The target is a ketosteroid isomerase-like protein from Deinococcales. The site in question combines aromatic and polar helix residues with neighbouring loops and strands that carry both aliphatic and charged side chains.

Target sequence: MNDQEILNFLRRHLESIYTRDWITYQATTAEDLALYEHFVTPHRQDGLAFHRFMIENSWATGGRSHHLSLLEPRVQWLADGQVAVISYTLMLSLASDSGIEHRSVNETRVIENREGEWQVVHVHKSPAGA

The binder is a nanobody, which starts as: EVQLVESGGGLVQPGGSLRLSCAASGFTFSDYTMSWVRQAPGKGLEWIGRIRDDGDIKYNPSLQSLVTISRDNSKNTLYLQMNSLRAEDTATYYCARHGQFPGGEMYWGQGTTVTVSS

Predicted complex (target, then binder):
């Protein structure tokens, strides 16, 4: 596994969130996920149940054209290449009736190889600015 | 400023019913998806359900036989009716406004506490 391969994994994982693709999201995410998502709640979300409800009921683009940009990604390899810590700014671009809208958030995701399966185990999000 | 104020919590006996209200201000209430969420002591957040601006409702399947969500856009108020309450329904109940956009900010009230006890 190299930087480009884990970034391709990350992109597939992220796309699953915004296309309501629960099968791909579940396959790429650990059941013991810890998630901080400041624009949803100040509380840590543990496991997948609360986040699943958000994916299925709030965040789907509804078929609107969208694009995910990973800005300034940095990969740090730990545990002899069994853990990747990836830090980046995520920019979501959505087509709307009034043009293109952009939202940005800084994210850190920790991805672990668990018995040959790569899974996101931790997510921390913070404001990317105005 | 967005404000959500929950009310109607309190002490109720097992088998009882309770209606919670959430008064909304600082935004166009009818344009937003709204949710009820609860947190039992020492537990994580549990989604109860959401009601969209078009009136479509989705519930947590484990709770849907116990609860009814409604909204009155003329009063800027969200409601949660709970029936056949049990001790396990003891929690702080939060009203929440969804963002209109993926990554849009979600706003929470301070919660109202429901205690189910004899």
């Amino acid at each position: 596994m190299n930087d480009q391969e884990i970034l391709n994994f990350l992109r597939r994982h992220l796309e699953s969130i915004y296309t309501r693709d629960w099968i791909t999201y579940q396959a790429t995410t650990a059941e013991d996920l810890a998630l901080y998502e400041h624009f949803v709640t100040p509380h840590r979300q543990d496991g997948l149940a609360f986040h699943r409800f958000m994916i299925e009921n709030s965040w789907a683009t509804g078929g609107r054209s969208h694009h995910l940009s990973l800005l300034e990604p940095r990969v740090q390899w730990l545990a002899d290449g069994q853990v990747a810590v990836i830090s980046y700014t995520l920019m979501l671009s959505l087509a709307s009736d009034s043009g293109i809208e952009h939202r940005s958030v800084n994210e850190t995701r920790v991805i672990e190889n668990r018995e040959g399966e790569w899974q996101v185990v931790h997510v921390h999000k913070s404001p990317a600015g105005a | 400023e967005v404000q959500l104020v929950e009310s109607g919590g309190g002490l109720v006996q097992p088998g009882g019913s309770l209606r919670l209200s959430c008064a909304a201000s600082g935004f166009t209430f009818s344009d937003y998806t709204m949710s009820w969420v609860r947190q039992a002591p020492g537990k994580g957040l549990e989604w109860i359900g959401r009601i969209r601006d078009d009136g479509d409702i989705k519930y947590n399947p484990s709770l849907q036989s116990l609860v009814t969500i409604s909204r009155d856009n003329s009063k800027n108020t969200l409601y949660l009716q709970m029936n056949s309450l049990r001790a396990e329904d003891t929690a702080t109940y939060y009203c929440a406004r969804h963002g209109q956009f993926p990554g849009g900010e979600m706003y929470w009230g301070q919660g109202t506490t429901v205690t189910v006890s004899s």

Numbering runs sequentially along each chain and follows no antibody scheme. All structures and effects on binding here are computed estimates, presumably reasonable but never measured. Each variant is built on the best design so far, called the reference, and compared with it.

The first variant combines E105I and M106Y in CDR3. Binder E105 rests against target F39, while M106 touches target V40 and M54 and forms a backbone hydrogen bond with F39. The variant is predicted to bind about equally well, and the reference stands. Both replacements preserve these contacts, and the tyrosine also leans on F39. The backbone bond may explain this tolerance, since it needs no particular side chain.

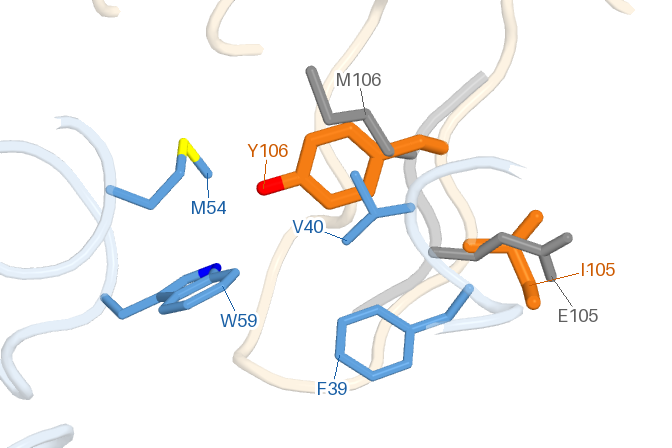
M106Y and E105I beside target F39, V40, M54 and W59, with old side chains gray, new ones orange and target residues blue. Only one of the repeated predictions is pictured each time, with dashes for its possible hydrogen bonds; the description keeps to bonds found in a majority of the models.

F101Y adds a hydroxyl to a CDR3 ring lying against target L94 and R103. Its predicted effect on binding is neutral, and it is not kept. Tyrosine retains both contacts and hydrogen-bonds to R103, perhaps gaining no more than it loses by leaving water.

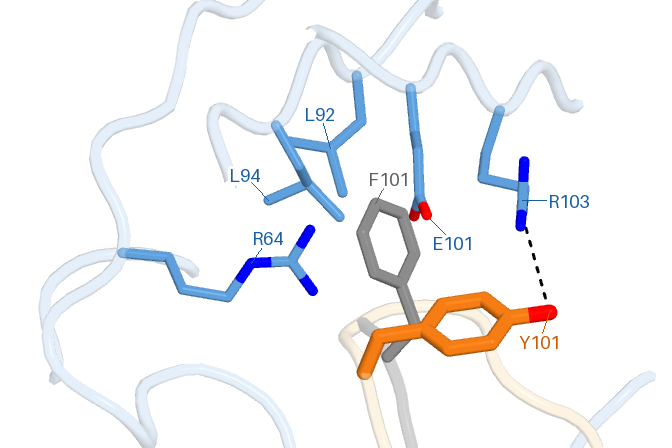
F101Y among target R64, L92, L94, E101 and R103.

G104A and M106L alter a CDR3 glycine that grazes target F39 and R103, and the methionine against target V40 and M54. The computed outlook is likely neutral, leaving the reference unchanged. Alanine only brushes F39, while leucine reproduces the methionine's contacts, apparently an even hydrophobic exchange.

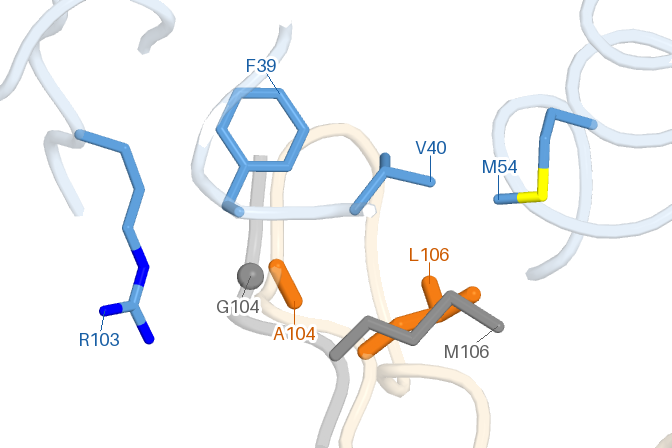
M106L and G104A near target F39, V40, M54 and R103.

R50E reverses the charge of a CDR2 arginine that touches target F53 and hydrogen-bonds to N57. Alongside it, G103D replaces a CDR3 glycine that skims target F39 and W59. This variant is expected to bind worse and is dropped. The glutamate loses F53 and bonds to target S58 instead. The aspartate bonds to target Y18 and forms a salt bridge with K125, but sits near the target's acidic E37 and E107. Repulsion there, loss of the arginine, or both could be responsible.

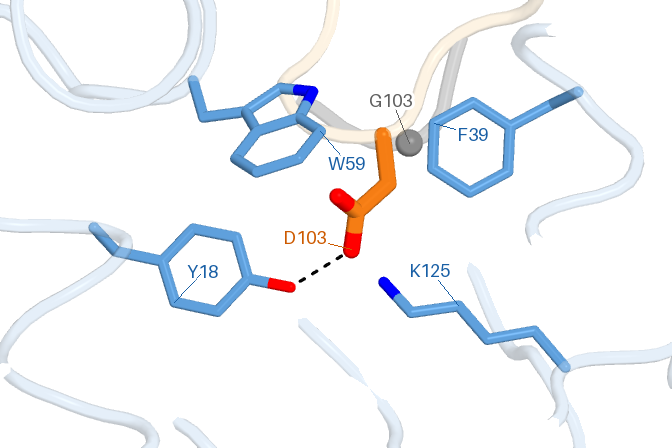
G103D with target Y18, F39, W59 and K125.

G103L replaces the same glycine, together with D53P at a CDR2 position lacking steady target contact. The predicted effect is positive, and the pair enters the reference. Leucine settles among target Y18, F39, R103 and V105, plausibly filling a largely nonpolar space that glycine leaves empty. The proline makes no steady contact, though it could contribute by shaping CDR2.

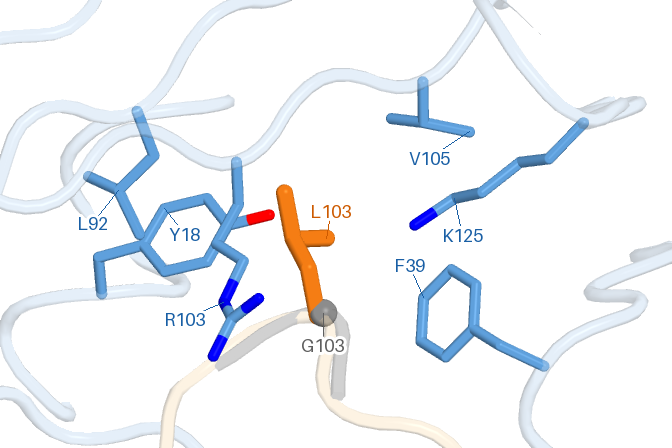
G103L among target Y18, F39, L92, R103, V105 and K125.

T33L changes a CDR1 residue with no lasting contact, and G104E a glycine that just reaches target F39. The computed outlook is strongly positive, and both mutations are carried forward. Yet leucine only grazes target N57 and glutamate only grazes F39, while binder F101 gains a contact with target R64. These contacts do not explain so large a gain, and neither mutation can be credited alone.

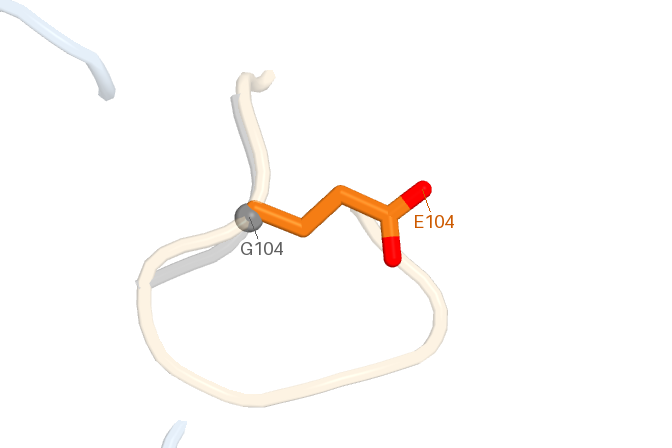
G104E, with no target residue close enough to be drawn.

R50N shortens the side chain that meets target F53 and N57, while L103F enlarges the one now against target F39, L92, R103 and V105. The variant is predicted to bind worse and is set aside. Asparagine keeps F53 but loses N57, and phenylalanine additionally reaches target Y18, L90 and S104. The lost hydrogen bond may outweigh the extra packing, or the ring may crowd the space.

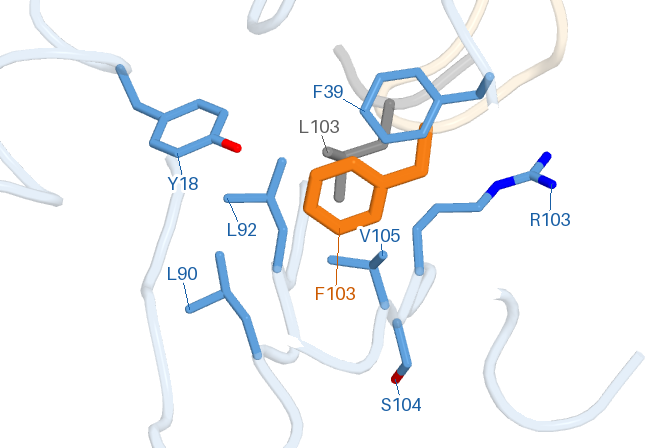
L103F surrounded by target Y18, F39, L90, L92, R103, S104 and V105.

P102N and E105D change a CDR3 proline nestled against target Y18, W59 and L92, and the glutamate on target F39. Their modelled effect on binding is negative, so neither stays. Asparagine loses L92, and the shorter aspartate scarcely reaches F39. Reduced packing and a looser loop are both plausible causes.

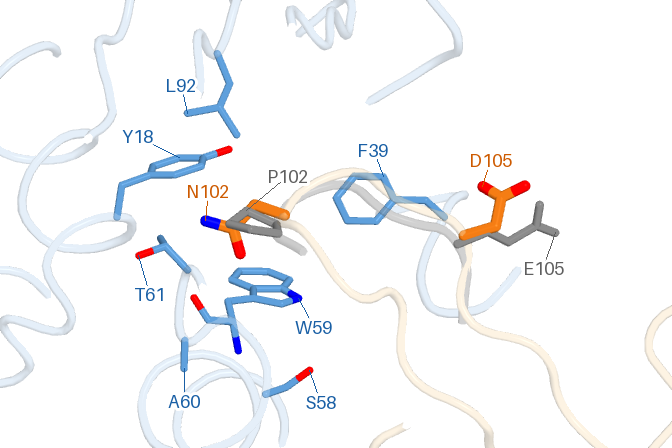
P102N and E105D near target Y18, F39, W59 and L92.

L33Y and E105F put aromatic rings where the binder lightly touches target N57 and rests on target F39, respectively. The predicted outlook is strongly negative, and the reference holds. Tyrosine reaches target W59 and A60, and phenylalanine meets target H38 and F39, but binder H98 loses its hydrogen bond to target S58. The added bulk may disturb the neighbouring fit.

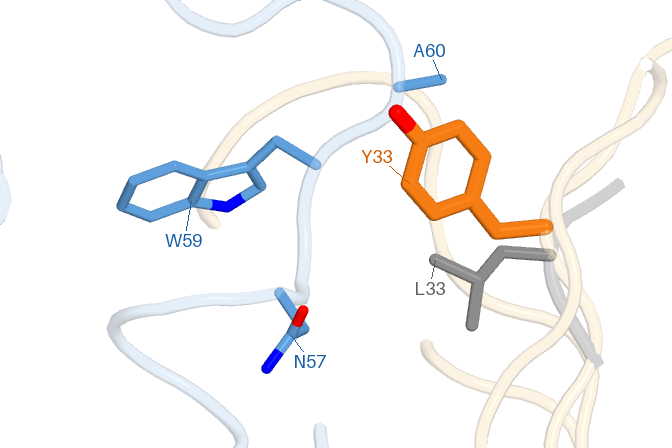
L33Y beside target N57, W59 and A60.

F101E replaces the ring touching target R64, and M106F the methionine on target V40 and M54. The variant is expected to bind worse and is discarded. Phenylalanine preserves the methionine's contacts. The glutamate forms a salt bridge with R64 but approaches the target's own E101, so repulsion or loss of the ring may cancel that benefit. A cost from M106F cannot be excluded.

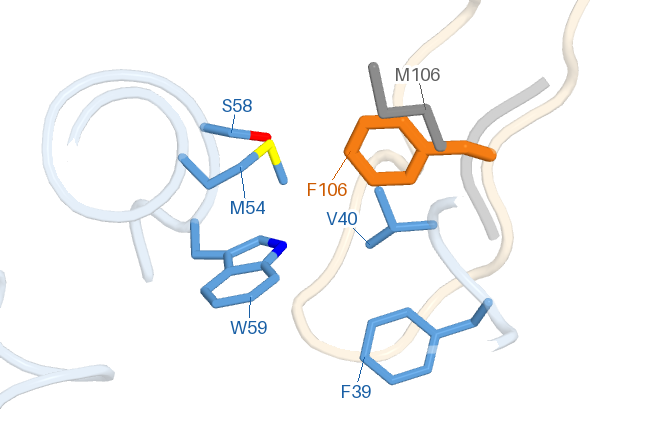
M106F with target F39, V40, M54, S58 and W59.

F101Q alone exchanges the same ring, against target R64, for an uncharged amide. The computed effect is negative, and phenylalanine stays. Glutamine hydrogen-bonds to target E101 but gives up R64. Considered with the tyrosine and glutamate variants, this suggests that an aromatic face serves here better than a flexible polar group.

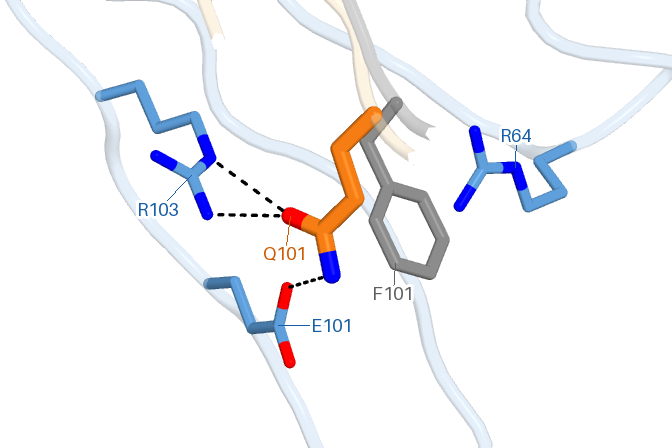
F101Q near target R64, E101 and R103.

I57T changes a CDR2 residue without steady contact, while E105K reverses the charge lying on target F39. The predicted outlook is likely negative, and neither is retained. Threonine also lacks steady contact, and lysine hardly meets F39. Weaker packing or the altered charge may matter, although the two mutations are not separated.

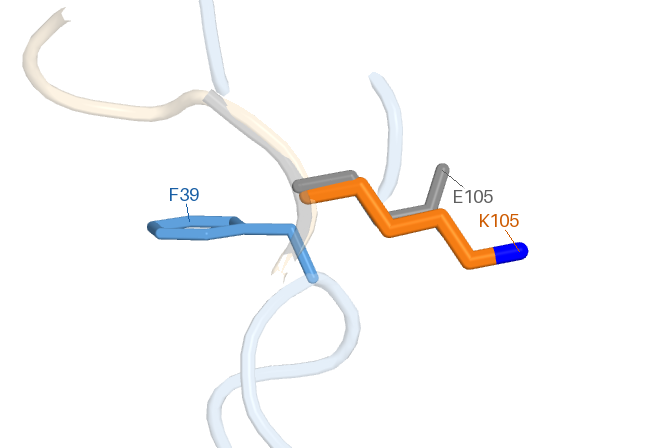
E105K beside target F39.

L33V shortens the CDR1 leucine that grazes target N57. The variant is predicted to bind worse, so leucine remains. Valine gains a contact with target A60, which does not account for the decline. Leucine's length and branching may suit this position better than either valine or the bulkier tyrosine.

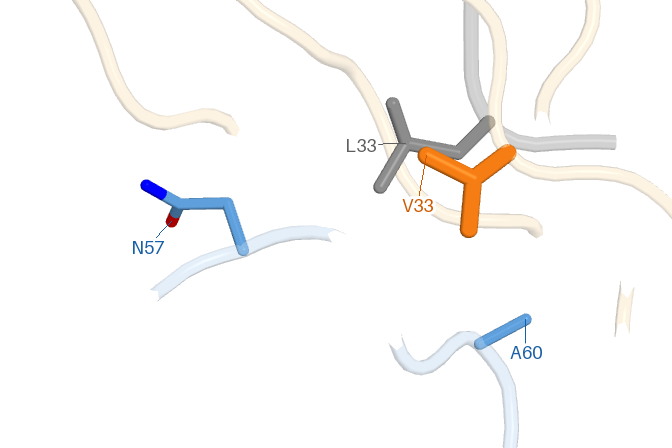
L33V with target N57 and A60.

P53D restores the original aspartate at a binder position without steady contact, paired with E105K at the glutamate on target F39. The modelled effect is negative, and the reference is unchanged. Aspartate finds no lasting partner, and lysine again slips away from F39. The repetition casts suspicion on lysine, though losing the proline may also cost something.

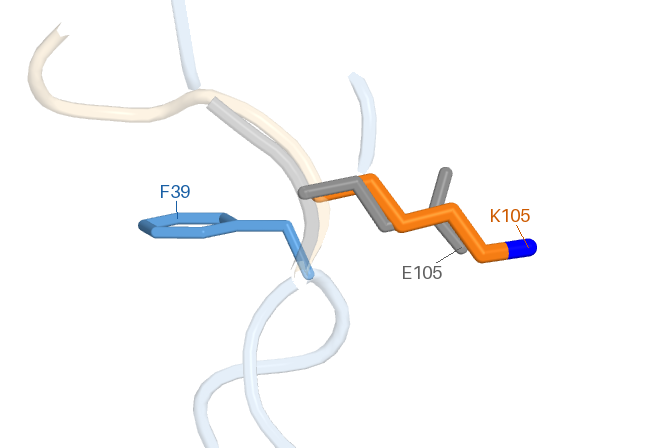
E105K shown with target F39.

S35D alters a CDR1 serine that skims target F53. With it, H98L replaces the CDR3 histidine that touches the same ring and hydrogen-bonds to target S58. The computed outlook is strongly negative, and both are rejected. Leucine touches S58 but loses the bond and the F53 contact, while aspartate presses against F53. Removing a hydrogen bond and placing a charge against a nonpolar surface could each be costly.

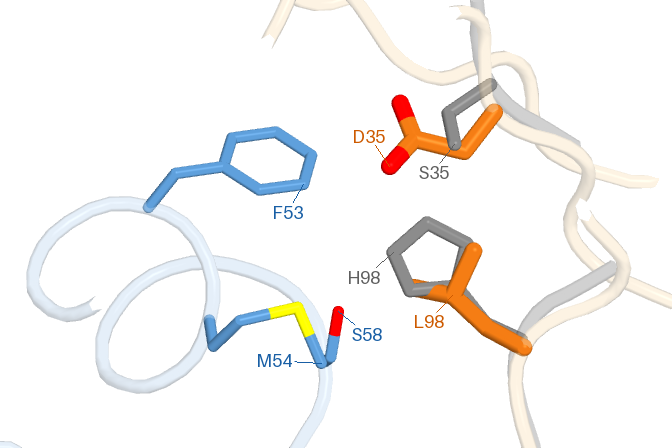
H98L and S35D near target F53, M54 and S58.

G99P replaces a CDR3 glycine that has no steady contact with the target. The variant is predicted to bind better and becomes the reference. Proline lies against target S58 and W59, and binder E104 now meets target R103, although contacts from binder F101 to target R64 and binder W108 to target T41 are lost. Proline probably adds nonpolar surface while restricting the loop to a suitable shape.

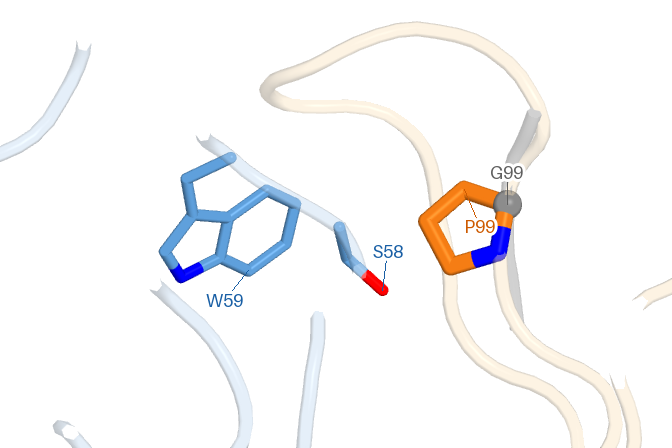
G99P beside target S58 and W59.

S35L enlarges the serine now resting on target F53, and P102H replaces the proline among target Y18, W59, L92 and L94. The predicted effect is strongly negative, and neither is adopted. Leucine keeps F53. Histidine retains Y18 but trades the other partners for target F39, A60 and a backbone hydrogen bond with R103. Binder P99 also loses target S58 and W59, suggesting that the larger side chains unseat CDR3.

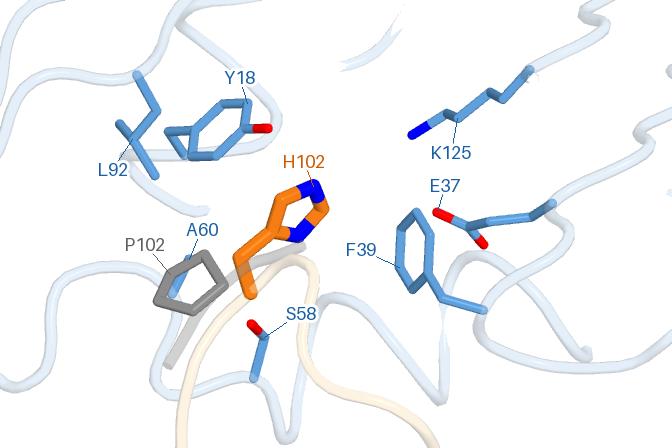
P102H among target Y18, E37, F39, S58, A60, L92 and K125.

The best design overall carries T33L, D53P, G99P, G103L and G104E. It is predicted to bind far better than the starting nanobody, with a confidently modelled interface.

Its sequence is: EVQLVESGGGLVQPGGSLRLSCAASGFTFSDYLMSWVRQAPGKGLEWIGRIRPDGDIKYNPSLQSLVTISRDNSKNTLYLQMNSLRAEDTATYYCARHPQFPLEEMYWGQGTTVTVSS

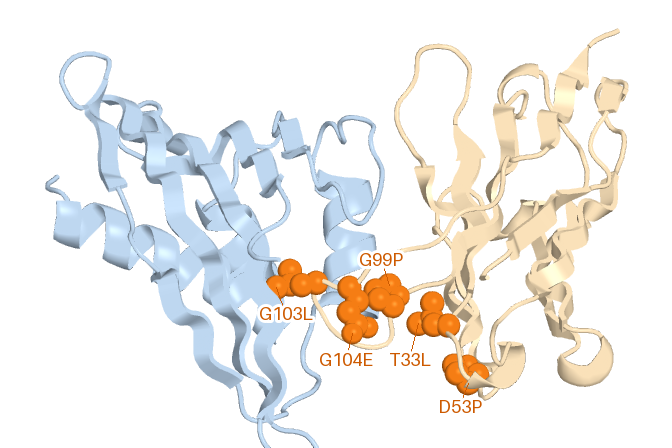
The whole final complex, with the target pale blue, the binder pale orange and side chains that differ from the start as orange spheres.

The predictions favor a binder that covers this target's nonpolar surface with a closely fitted CDR3. That means prolines at binder positions 99 and 102 around target W59, leucine at 103 among target Y18, F39 and V105, and an aromatic ring at 101. Binder position 106 supplies a backbone bond to target F39 and appears to accept methionine, leucine or tyrosine. The framework residues V37, L45, W47 and W108, never varied here, cover target F50.

Around this core, the favored design keeps binder R50 bonded to target N57 and binder H98 to target S58, with salt bridges from binder E104 to target R103 and binder K58 to target E56. It also has leucine at binder position 33, a small serine at 35 and proline at 53. The predictions disfavor valine at 33 and glutamine at 101. On the less certain evidence of paired mutations, they also disfavor acids near the target's own glutamates, lysine at 105, and extra bulk at 33, 35, 102 or 103, even where it creates new contacts.